The target is a DNA-binding helix-turn-helix protein from Lachnospiraceae.

Target sequence: MKERYSMEKNFGTRVRQARHKAGLTQAALAEKLNLDETTISRIENGSQATSFATMLNFSEALDVKFDYLICDYLDDSIHSKDPINAEILDMITPLPDNYKRLIRDNIRQLLEKIPPEMGEK

Starting minibinder: MSRFDEFRRLATLLVSQARRDEREGRPLERYILPFPGADGGEPLRIRDAADIDELARDLAEEAREIRDQ

Predicted complex (target, then binder):
Amino acid sequence: MKERYSMEKNFGTRVRQARHKAGLTQAALAEKLNLDETTISRIENGSQATSFATMLNFSEALDVKFDYLICDYLDDSIHSKDPINAEILDMITPLPDNYKRLIRDNIRQLLEKIPPEMGEK
Amino acid sequence: MSRFDEFRRLATLLVSQARRDEREGRPLERYILPFPGADGGEPLRIRDAADIDELARDLAEEAREIRDQ
């Protein structure tokens, strides 16, 4: 479980998995993307950065959703199974910090008024 | 959803997540990112709020480049 908190190899691991599923060698993928095979190897092992445009090209070449390639960089809480919490997070995540603090403070005031027996649920 | 919309959504979520971690005092060392950056560069390492601000600027610039395609 401790390997999960290192992000440096996550994109490359996803690329390698998708490449294998597509039945492509590193050389074949490099040809499809007009990149050097060494570039594919370095990207897959996490030692080289790439532009977001190139990452989108990986998604297209490997026929996978872009979310698949980068989902390991996003916390599971953003993708919570509680749909109400997920909706709230989606609404507030893009806001500047001063708006987030305002919302937090108003939520805190509202919660102080909720009867204790409701808090059991 | 367009490539631009998908990119912008995920970029926004990532930046907001990193800012929240920094604000709450959580470690940032897990943020070793293969993007954004020039192809062939070193992975981007986030150490502090200045690095997060740089990430946000770079992602916004790349979003404009994708929109113009």
């Amino acid at each position: 479980m401790k390997e999960r908190y290192s992000m440096e190899k996550n994109f490359g691991t996803r690329v390698r998995q998708a490449r294998h599923k597509a039945g492509l060698t590193q050389a074949a993928l490099a040809e499809k993307l007009n990149l050097d095979e060494t570039t594919i190897s370095r990207i897959e092992n996490g030692s080289q950065a790439t532009s977001f445009a190139t990452m989108l090209n990986f998604s297209e070449a490997l026929d996978v959703k872009f979310d698949y390639l980068i989902c390991d960089y996003l916390d599971d809480s953003i993708h919570s199974k509680d749909p109400i919490n997920a909706e709230i997070l989606d609404m507030i995540t893009p806001l500047p910090d001063n708006y987030k603090r305002l919302i937090r403070d108003n939520i805190r005031q509202l919660l102080e008024k909720i009867p204790p027996e409701m808090g059991e649920k | 959803m367009s490539r631009f919309d998908e990119f912008r959504r995920l970029a926004t979520l990532l930046v907001s997540q990193a800012r929240r971690d920094e604000r709450e005092g959580r470690p940032l060392e897990r943020y070793i990112l293969p993007f954004p950056g020039a192809d062939g560069g070193e992975p981007l390492r986030i150490r502090d709020a200045a690095d997060i601000d740089e990430l946000a600027r770079d992602l916004a610039e790349e979003a404009r480049e994708i929109r113009d395609q």

All structures and binding outcomes here are computed predictions, not measurements.

## Variant 1

R9A and S16E alter the binder's first helix, where Arg9 grazes target Asp67 and Ser16 has no steady contact. Is it true that this variant is predicted to bind more poorly than the starting design?

No, predicted binding is comparable, so the starting design remains the current lead. Neither new residue keeps a target contact, and the old ones probably contribute little here.

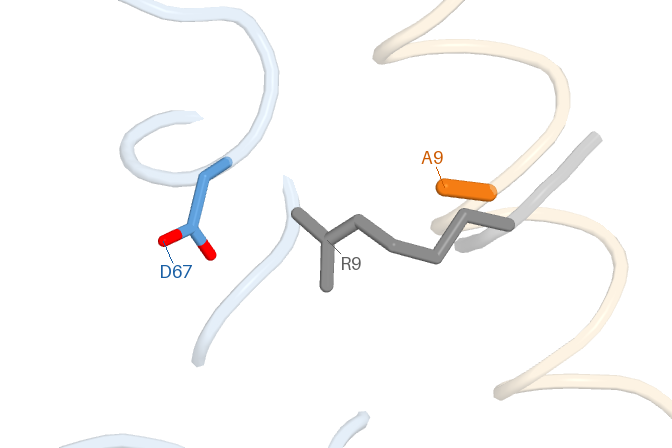
R9A beside target Asp67, with the old side chain gray, the new one orange and the target blue. Each close-up shows one of several predicted models, with close polar atoms joined by dashes; the text follows the consensus of the predictions, so the two can differ.

## Variant 2

L10I changes a helix residue resting on target Phe66, Asp67 and Ile70, while P36S replaces a loop proline that brushes target Thr50. Would one anticipate a drop in predicted binding?

No, stronger binding is predicted, and this becomes the current lead. Ile10 additionally reaches target Leu74, and Ser36 forms a backbone hydrogen bond with Thr50. Either could help: isoleucine may fit the hydrophobic patch better, and serine supplies the backbone NH that proline lacks.

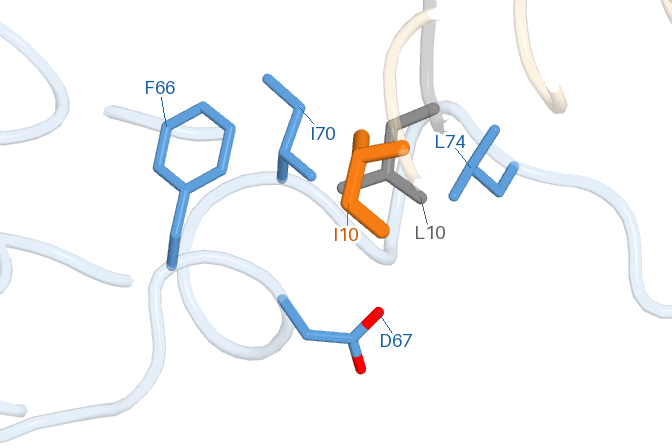
L10I with target Phe66, Asp67, Ile70 and Leu74.

## Variant 3

I10R replaces the isoleucine on that patch. I32M and E42I change loop residues that skim target Tyr73 and Ala49, respectively. Do they strengthen the binder's modelled hold?

No, predicted binding is far weaker, with no reliable placement of the binder. Putting a charge among hydrophobic side chains is a plausible cause, though untested alone.

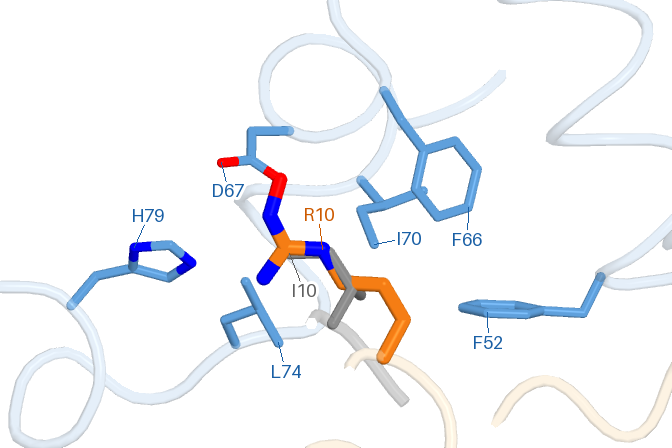
I10R with target Phe52, Phe66, Asp67, Ile70 and Leu74.

## Variant 4

Q17S removes a helix glutamine that lies against target Leu74 and hydrogen-bonds to the backbone of Tyr73 and Asp75. E24R changes a position without steady contact, and F35M replaces a loop ring resting on target Phe52 and Met55. What is the expected effect?

Binding is expected to diminish, and the binder's position becomes uncertain. Serine is probably too short for glutamine's hydrogen bonds, but the other mutations may contribute.

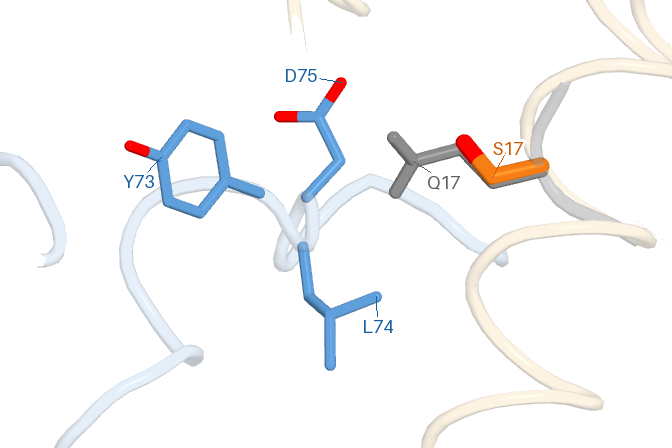
Q17S laid onto the earlier pose, with target Tyr73, Leu74 and Asp75.

## Variant 5

L13A shortens a helix residue grazing target Leu74 and Ile78. In the loop, F35S replaces the ring on target Phe52 and Met55, and E42L alters a light contact with Ala49. Does this improve or spoil predicted binding?

It is predicted to spoil it badly, leaving no dependable pose. Small, polar serine likely covers Phe52 and Met55 poorly, though all three mutations remain suspects.

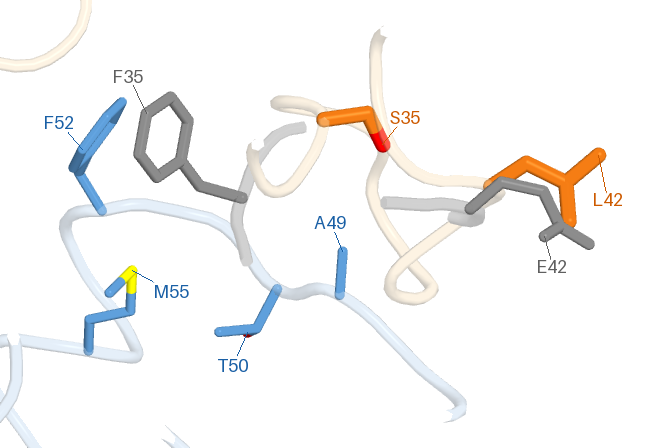
F35S and E42L laid onto the earlier pose, with target Ala49, Thr50, Phe52 and Met55.

## Variant 6

Binder loop residue Pro34 nestles against target Phe11, Met55 and Tyr73 and makes a backbone hydrogen bond with Thr50. Gly41 makes another with target Ala49. If we swap in P34S and G41I, does the hold change?

Yes, the modelled hold weakens, and no convincing pose emerges. Serine offers less hydrophobic surface, and isoleucine may resist a backbone shape that glycine allows.

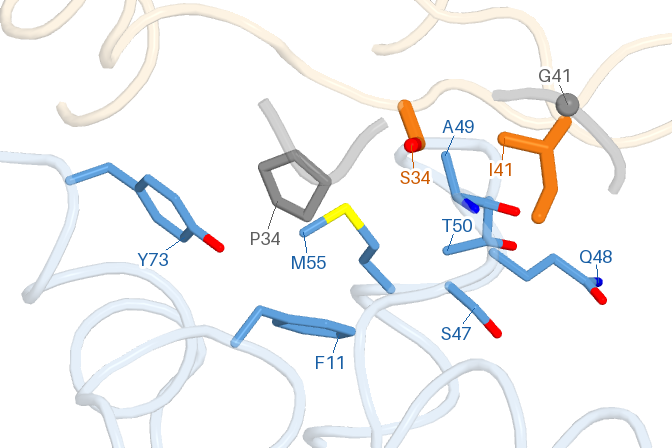
P34S and G41I laid onto the earlier pose, with target Phe11, Ala49, Thr50, Met55 and Tyr73.

## Variant 7

R20N replaces a helix arginine skimming target Ser77, Ile78, His79 and Lys81, and R26F a loop arginine without steady contact. A colleague expects poorer binding than the current lead's; does the prediction agree?

Yes, predicted binding is weaker. Neither new residue engages the target, and binder Arg30 loses its salt bridge to target Asp75. That indirect loss may outweigh the packing gained elsewhere.

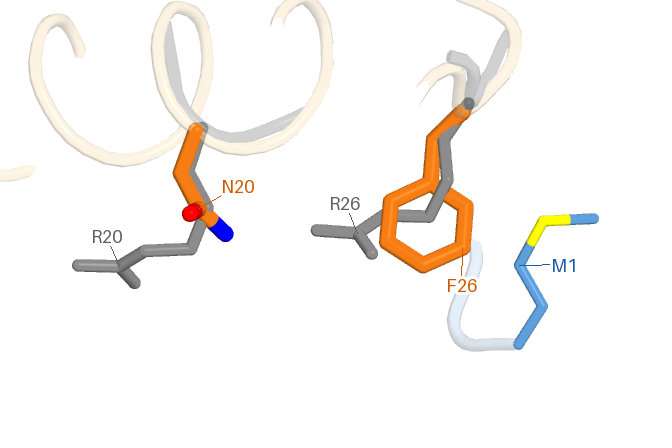
R20N and R26F near target Met1, with the old binder laid onto the new pose.

## Variant 8

E6R reverses a helix charge that brushes target Lys65, Phe66 and Asp67. P34L replaces the loop proline on target Phe11, Met55 and Tyr73. Would one anticipate a drop in computed binding?

No, comparable binding is predicted, and the current lead stays. The pose shifts: Arg6 forms a salt bridge with target Glu60, Leu34 keeps only Tyr73, and the loop loses backbone bonds to Thr50 and Ala49. The gain may offset the losses.

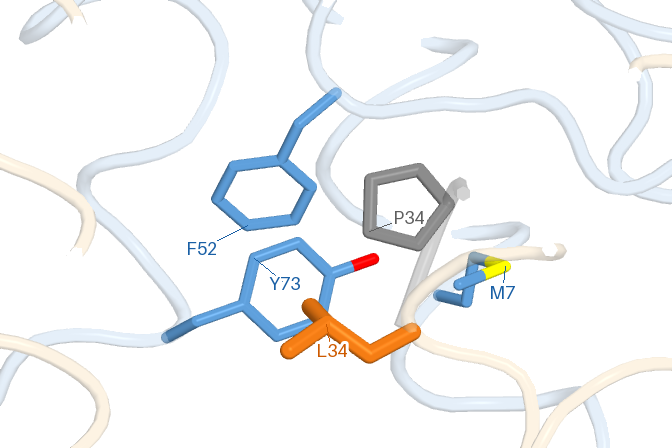
P34L with target Met7, Phe52 and Tyr73, the old binder laid onto the new pose.

## Variant 9

L13F enlarges the helix residue grazing target Leu74 and Ile78. In the loop, R26S changes a position without steady contact, and L33F one that brushes target Tyr73. Do they strengthen the modelled hold?

No, computed binding gets weaker. Both new rings settle more fully on those same target residues, while Ser26 stays unengaged, so the contacts do not explain the decline.

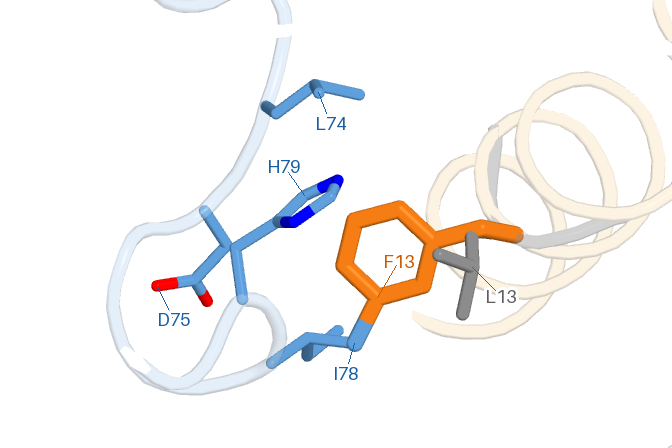
L13F with target Leu74, Asp75, Ile78 and His79, the old binder laid onto the new pose.

## Variant 10

F35W enlarges the loop ring on target Phe52 and Met55, and S36N replaces the serine whose backbone bonds to target Thr50. What effect is expected?

Little change is expected, and neither mutation is kept. Trp35 covers the same pair, while Asn36 trades the hydrogen bond for contact with target Ala49. A larger ring appears tolerated, without evident benefit.

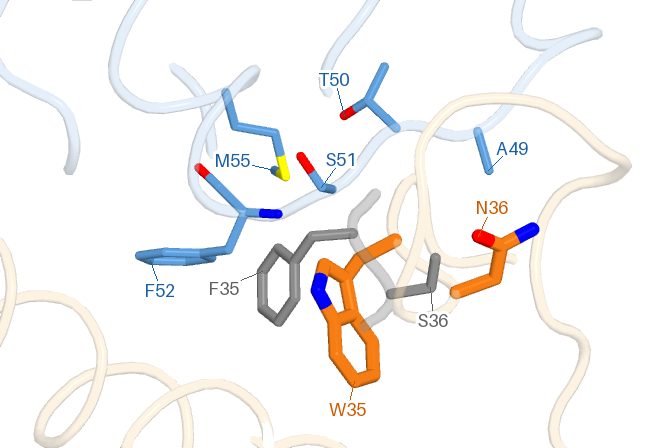
F35W and S36N with target Ala49, Thr50, Ser51, Phe52 and Met55.

## Variant 11

In the first helix, E6L replaces the glutamate near target Asp67, and F7A trims a ring touching target Phe52. In the second, E62Q neutralizes a residue that lies on target Ser51 and Phe52 and bonds to the backbone of Phe52 and Ala53. Does this improve or spoil predicted binding?

It is predicted to improve it, giving a new current lead. Leu6 rests on target Leu56 and Phe66, Ala7 still touches Phe52, and Gln62 keeps the Ser51 contact and Phe52 hydrogen bond. Binder Ile66 also reaches Phe52. Shedding negative charge and adding hydrophobic cover plausibly suits this surface, though no mutation is isolated.

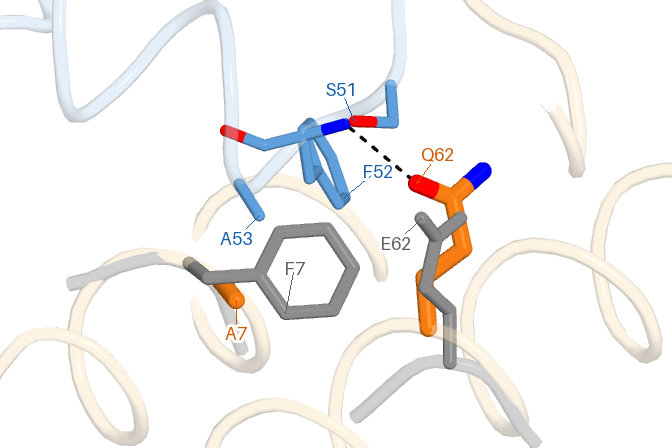
E62Q and F7A with target Ser51, Phe52 and Ala53, the old binder laid onto the new pose.

## Variant 12

I32V and F35V shrink loop residues, the first touching target Glu8 and the second Phe52, Met55 and Ile70. E54R changes a second-helix position without steady contact. If we swap them in, does the hold change?

Yes, the modelled hold improves, and this becomes the current lead. Val32 only skims target Tyr73, Val35 retains Phe52 and Met55, and Arg54 stays unengaged. These contacts leave the gain unexplained, but suggest position 35 needs no ring.

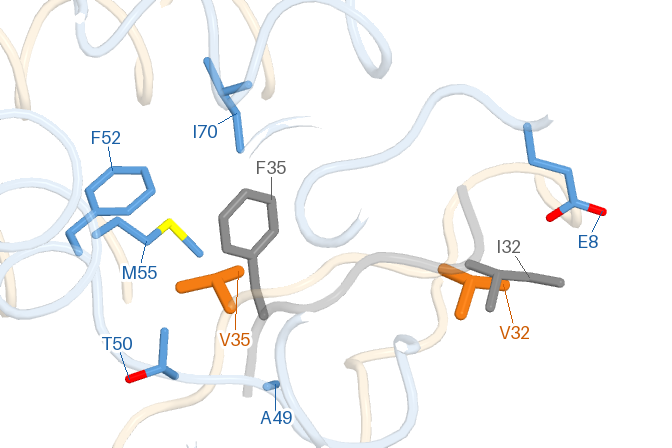
F35V and I32V with target Glu8, Phe52, Met55 and Ile70.

## Variant 13

R9V removes a helix arginine now paired with target Asp90, A11D changes an alanine against target Phe52, and P43A replaces a loop proline brushing target Gly46, Ser47 and Ala49. Is it true that this variant is predicted to bind more poorly?

Yes, predicted binding is far poorer, with no trustworthy pose. Aspartate against an aromatic ring is a likely liability, perhaps compounded by the lost salt bridge.

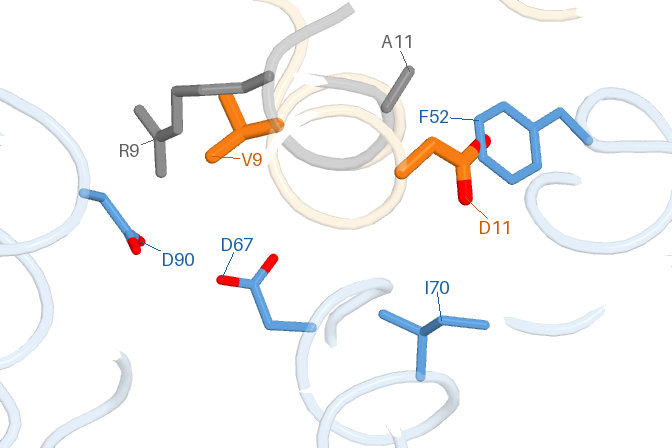
R9V and A11D laid onto the earlier pose, with target Phe52, Asp67, Ile70 and Asp90.

## Variant 14

P43F replaces that same loop proline, and I66V shortens a second-helix residue on target Phe52 and Ala53. Would one anticipate a drop in predicted binding?

Yes, weaker binding is predicted. Phe43 spreads over target Glu8, Gly46, Gln48 and Ala49, and Val66 adds Leu56, while binder Leu13 leaves target Leu74. The contacts give no clear explanation, though losing proline may loosen the loop.

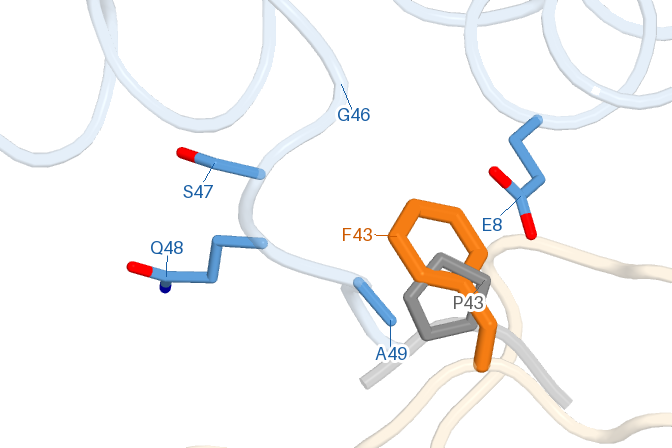
P43F with target Glu8, Gly46, Ser47, Gln48 and Ala49.

## Variant 15

A18I in the first helix and E29D in the loop alter positions with no steady target contact. Do they strengthen the modelled hold?

Yes, computed binding strengthens, making this the current lead. Neither new residue engages the target, so contacts cannot explain it. An effect on the binder's own shape is possible.

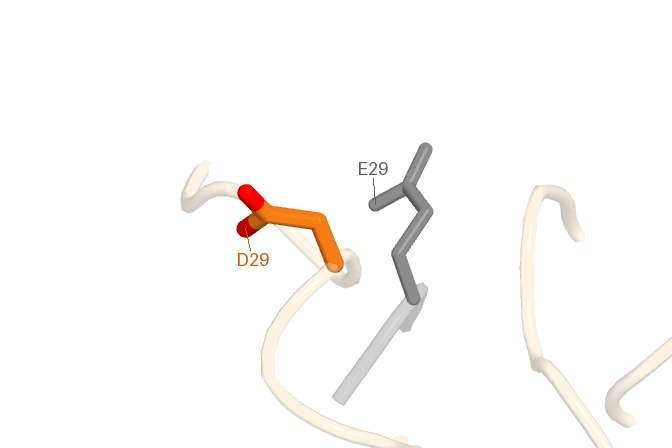
E29D, with no target residue close enough to be drawn.

## Variant 16

R9Q removes the helix arginine, here paired with target Asp67. L33H changes a loop leucine grazing target Ala49 and Tyr73, and Q69Y the terminal residue brushing target Ala53. What effect is expected?

Binding is expected to diminish sharply. None of the replacements keeps a contact, and binder Gln17 loses its hydrogen bond to target Tyr73. The missing salt bridge may also matter, although Arg9 seems dispensable in variant 1, whose parent lacks that bridge.

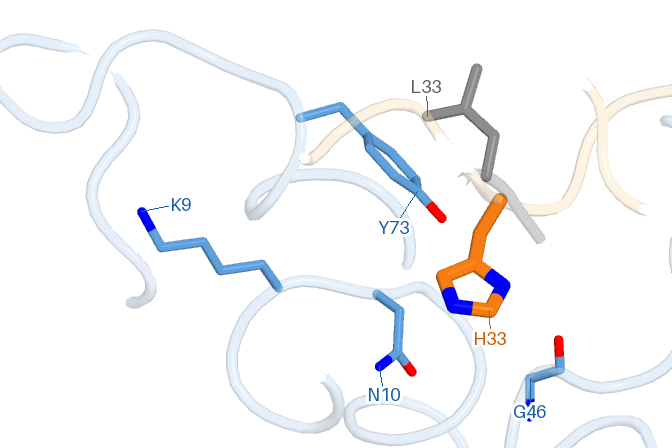
L33H with target Lys9, Asn10, Gly46 and Tyr73.

## Variant 17

Q17W replaces the glutamine bonded to the backbone of target Tyr73 and Asp75, and V32R changes the loop valine skimming Tyr73. Does this improve or spoil predicted binding?

It is predicted to spoil it severely. Trp17 merely grazes target Tyr73 and Asp76, and Arg32 has no steady contact. Binder Leu14 also leaves target Leu74, and Arg30 loses Asp75. As with serine, the missing glutamine hydrogen bonds are a likely but unisolated cause.

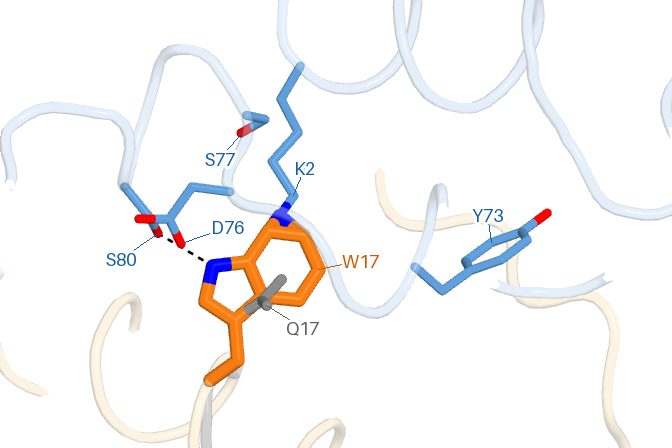
Q17W with target Tyr73, Asp76 and Ser77, the old binder laid onto the new pose.

## What the predictions favor

The best design is variant 15, carrying E6L, F7A, L10I, A18I, E29D, I32V, F35V, P36S, E54R and E62Q. It has a confidently modelled interface and is predicted to bind far better than the start.

Final sequence: MSRFDLARRIATLLVSQIRRDEREGRPLDRYVLPVSGADGGEPLRIRDAADIDRLARDLAEQAREIRDQ

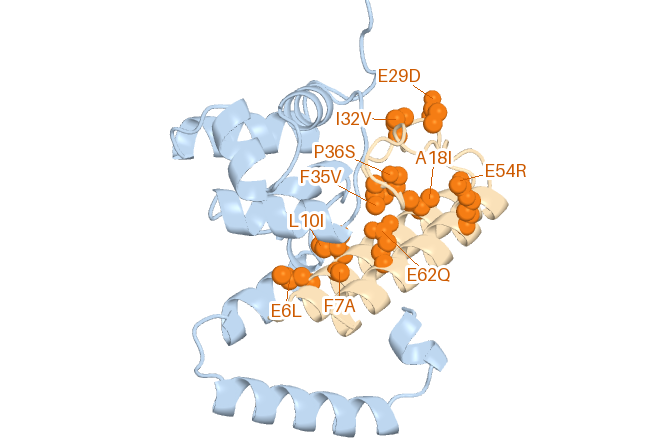
The final complex, with the target pale blue, the binder pale orange and changed side chains as orange spheres.

The predictions favor hydrophobic cover for target Phe52, Met55, Leu56, Phe66, Ile70, Tyr73 and Leu74. Binder Leu6, Ile10, Leu13, Leu14, Pro34, Val35, Leu59 and Ile66 supply it, all without aromatic rings.

Polar contacts surround this patch. Binder Gln17 and Gln62 hydrogen-bond to the target backbone, while Pro34, Ser36, Asp39 and Gly41 hydrogen-bond along target Ala49 to Ser51. Binder Arg3, Arg9 and Arg30 pair with target Glu60, Asp67 and Asp75, respectively.

Because mutations come in groups, the warnings are tentative. The predictions disfavor charge at binder positions 10 and 11, a small polar residue at 34 or 35, and replacing Gln17, Gly41 or Pro43. Adding aromatic bulk merely to gain contact brings no predicted benefit.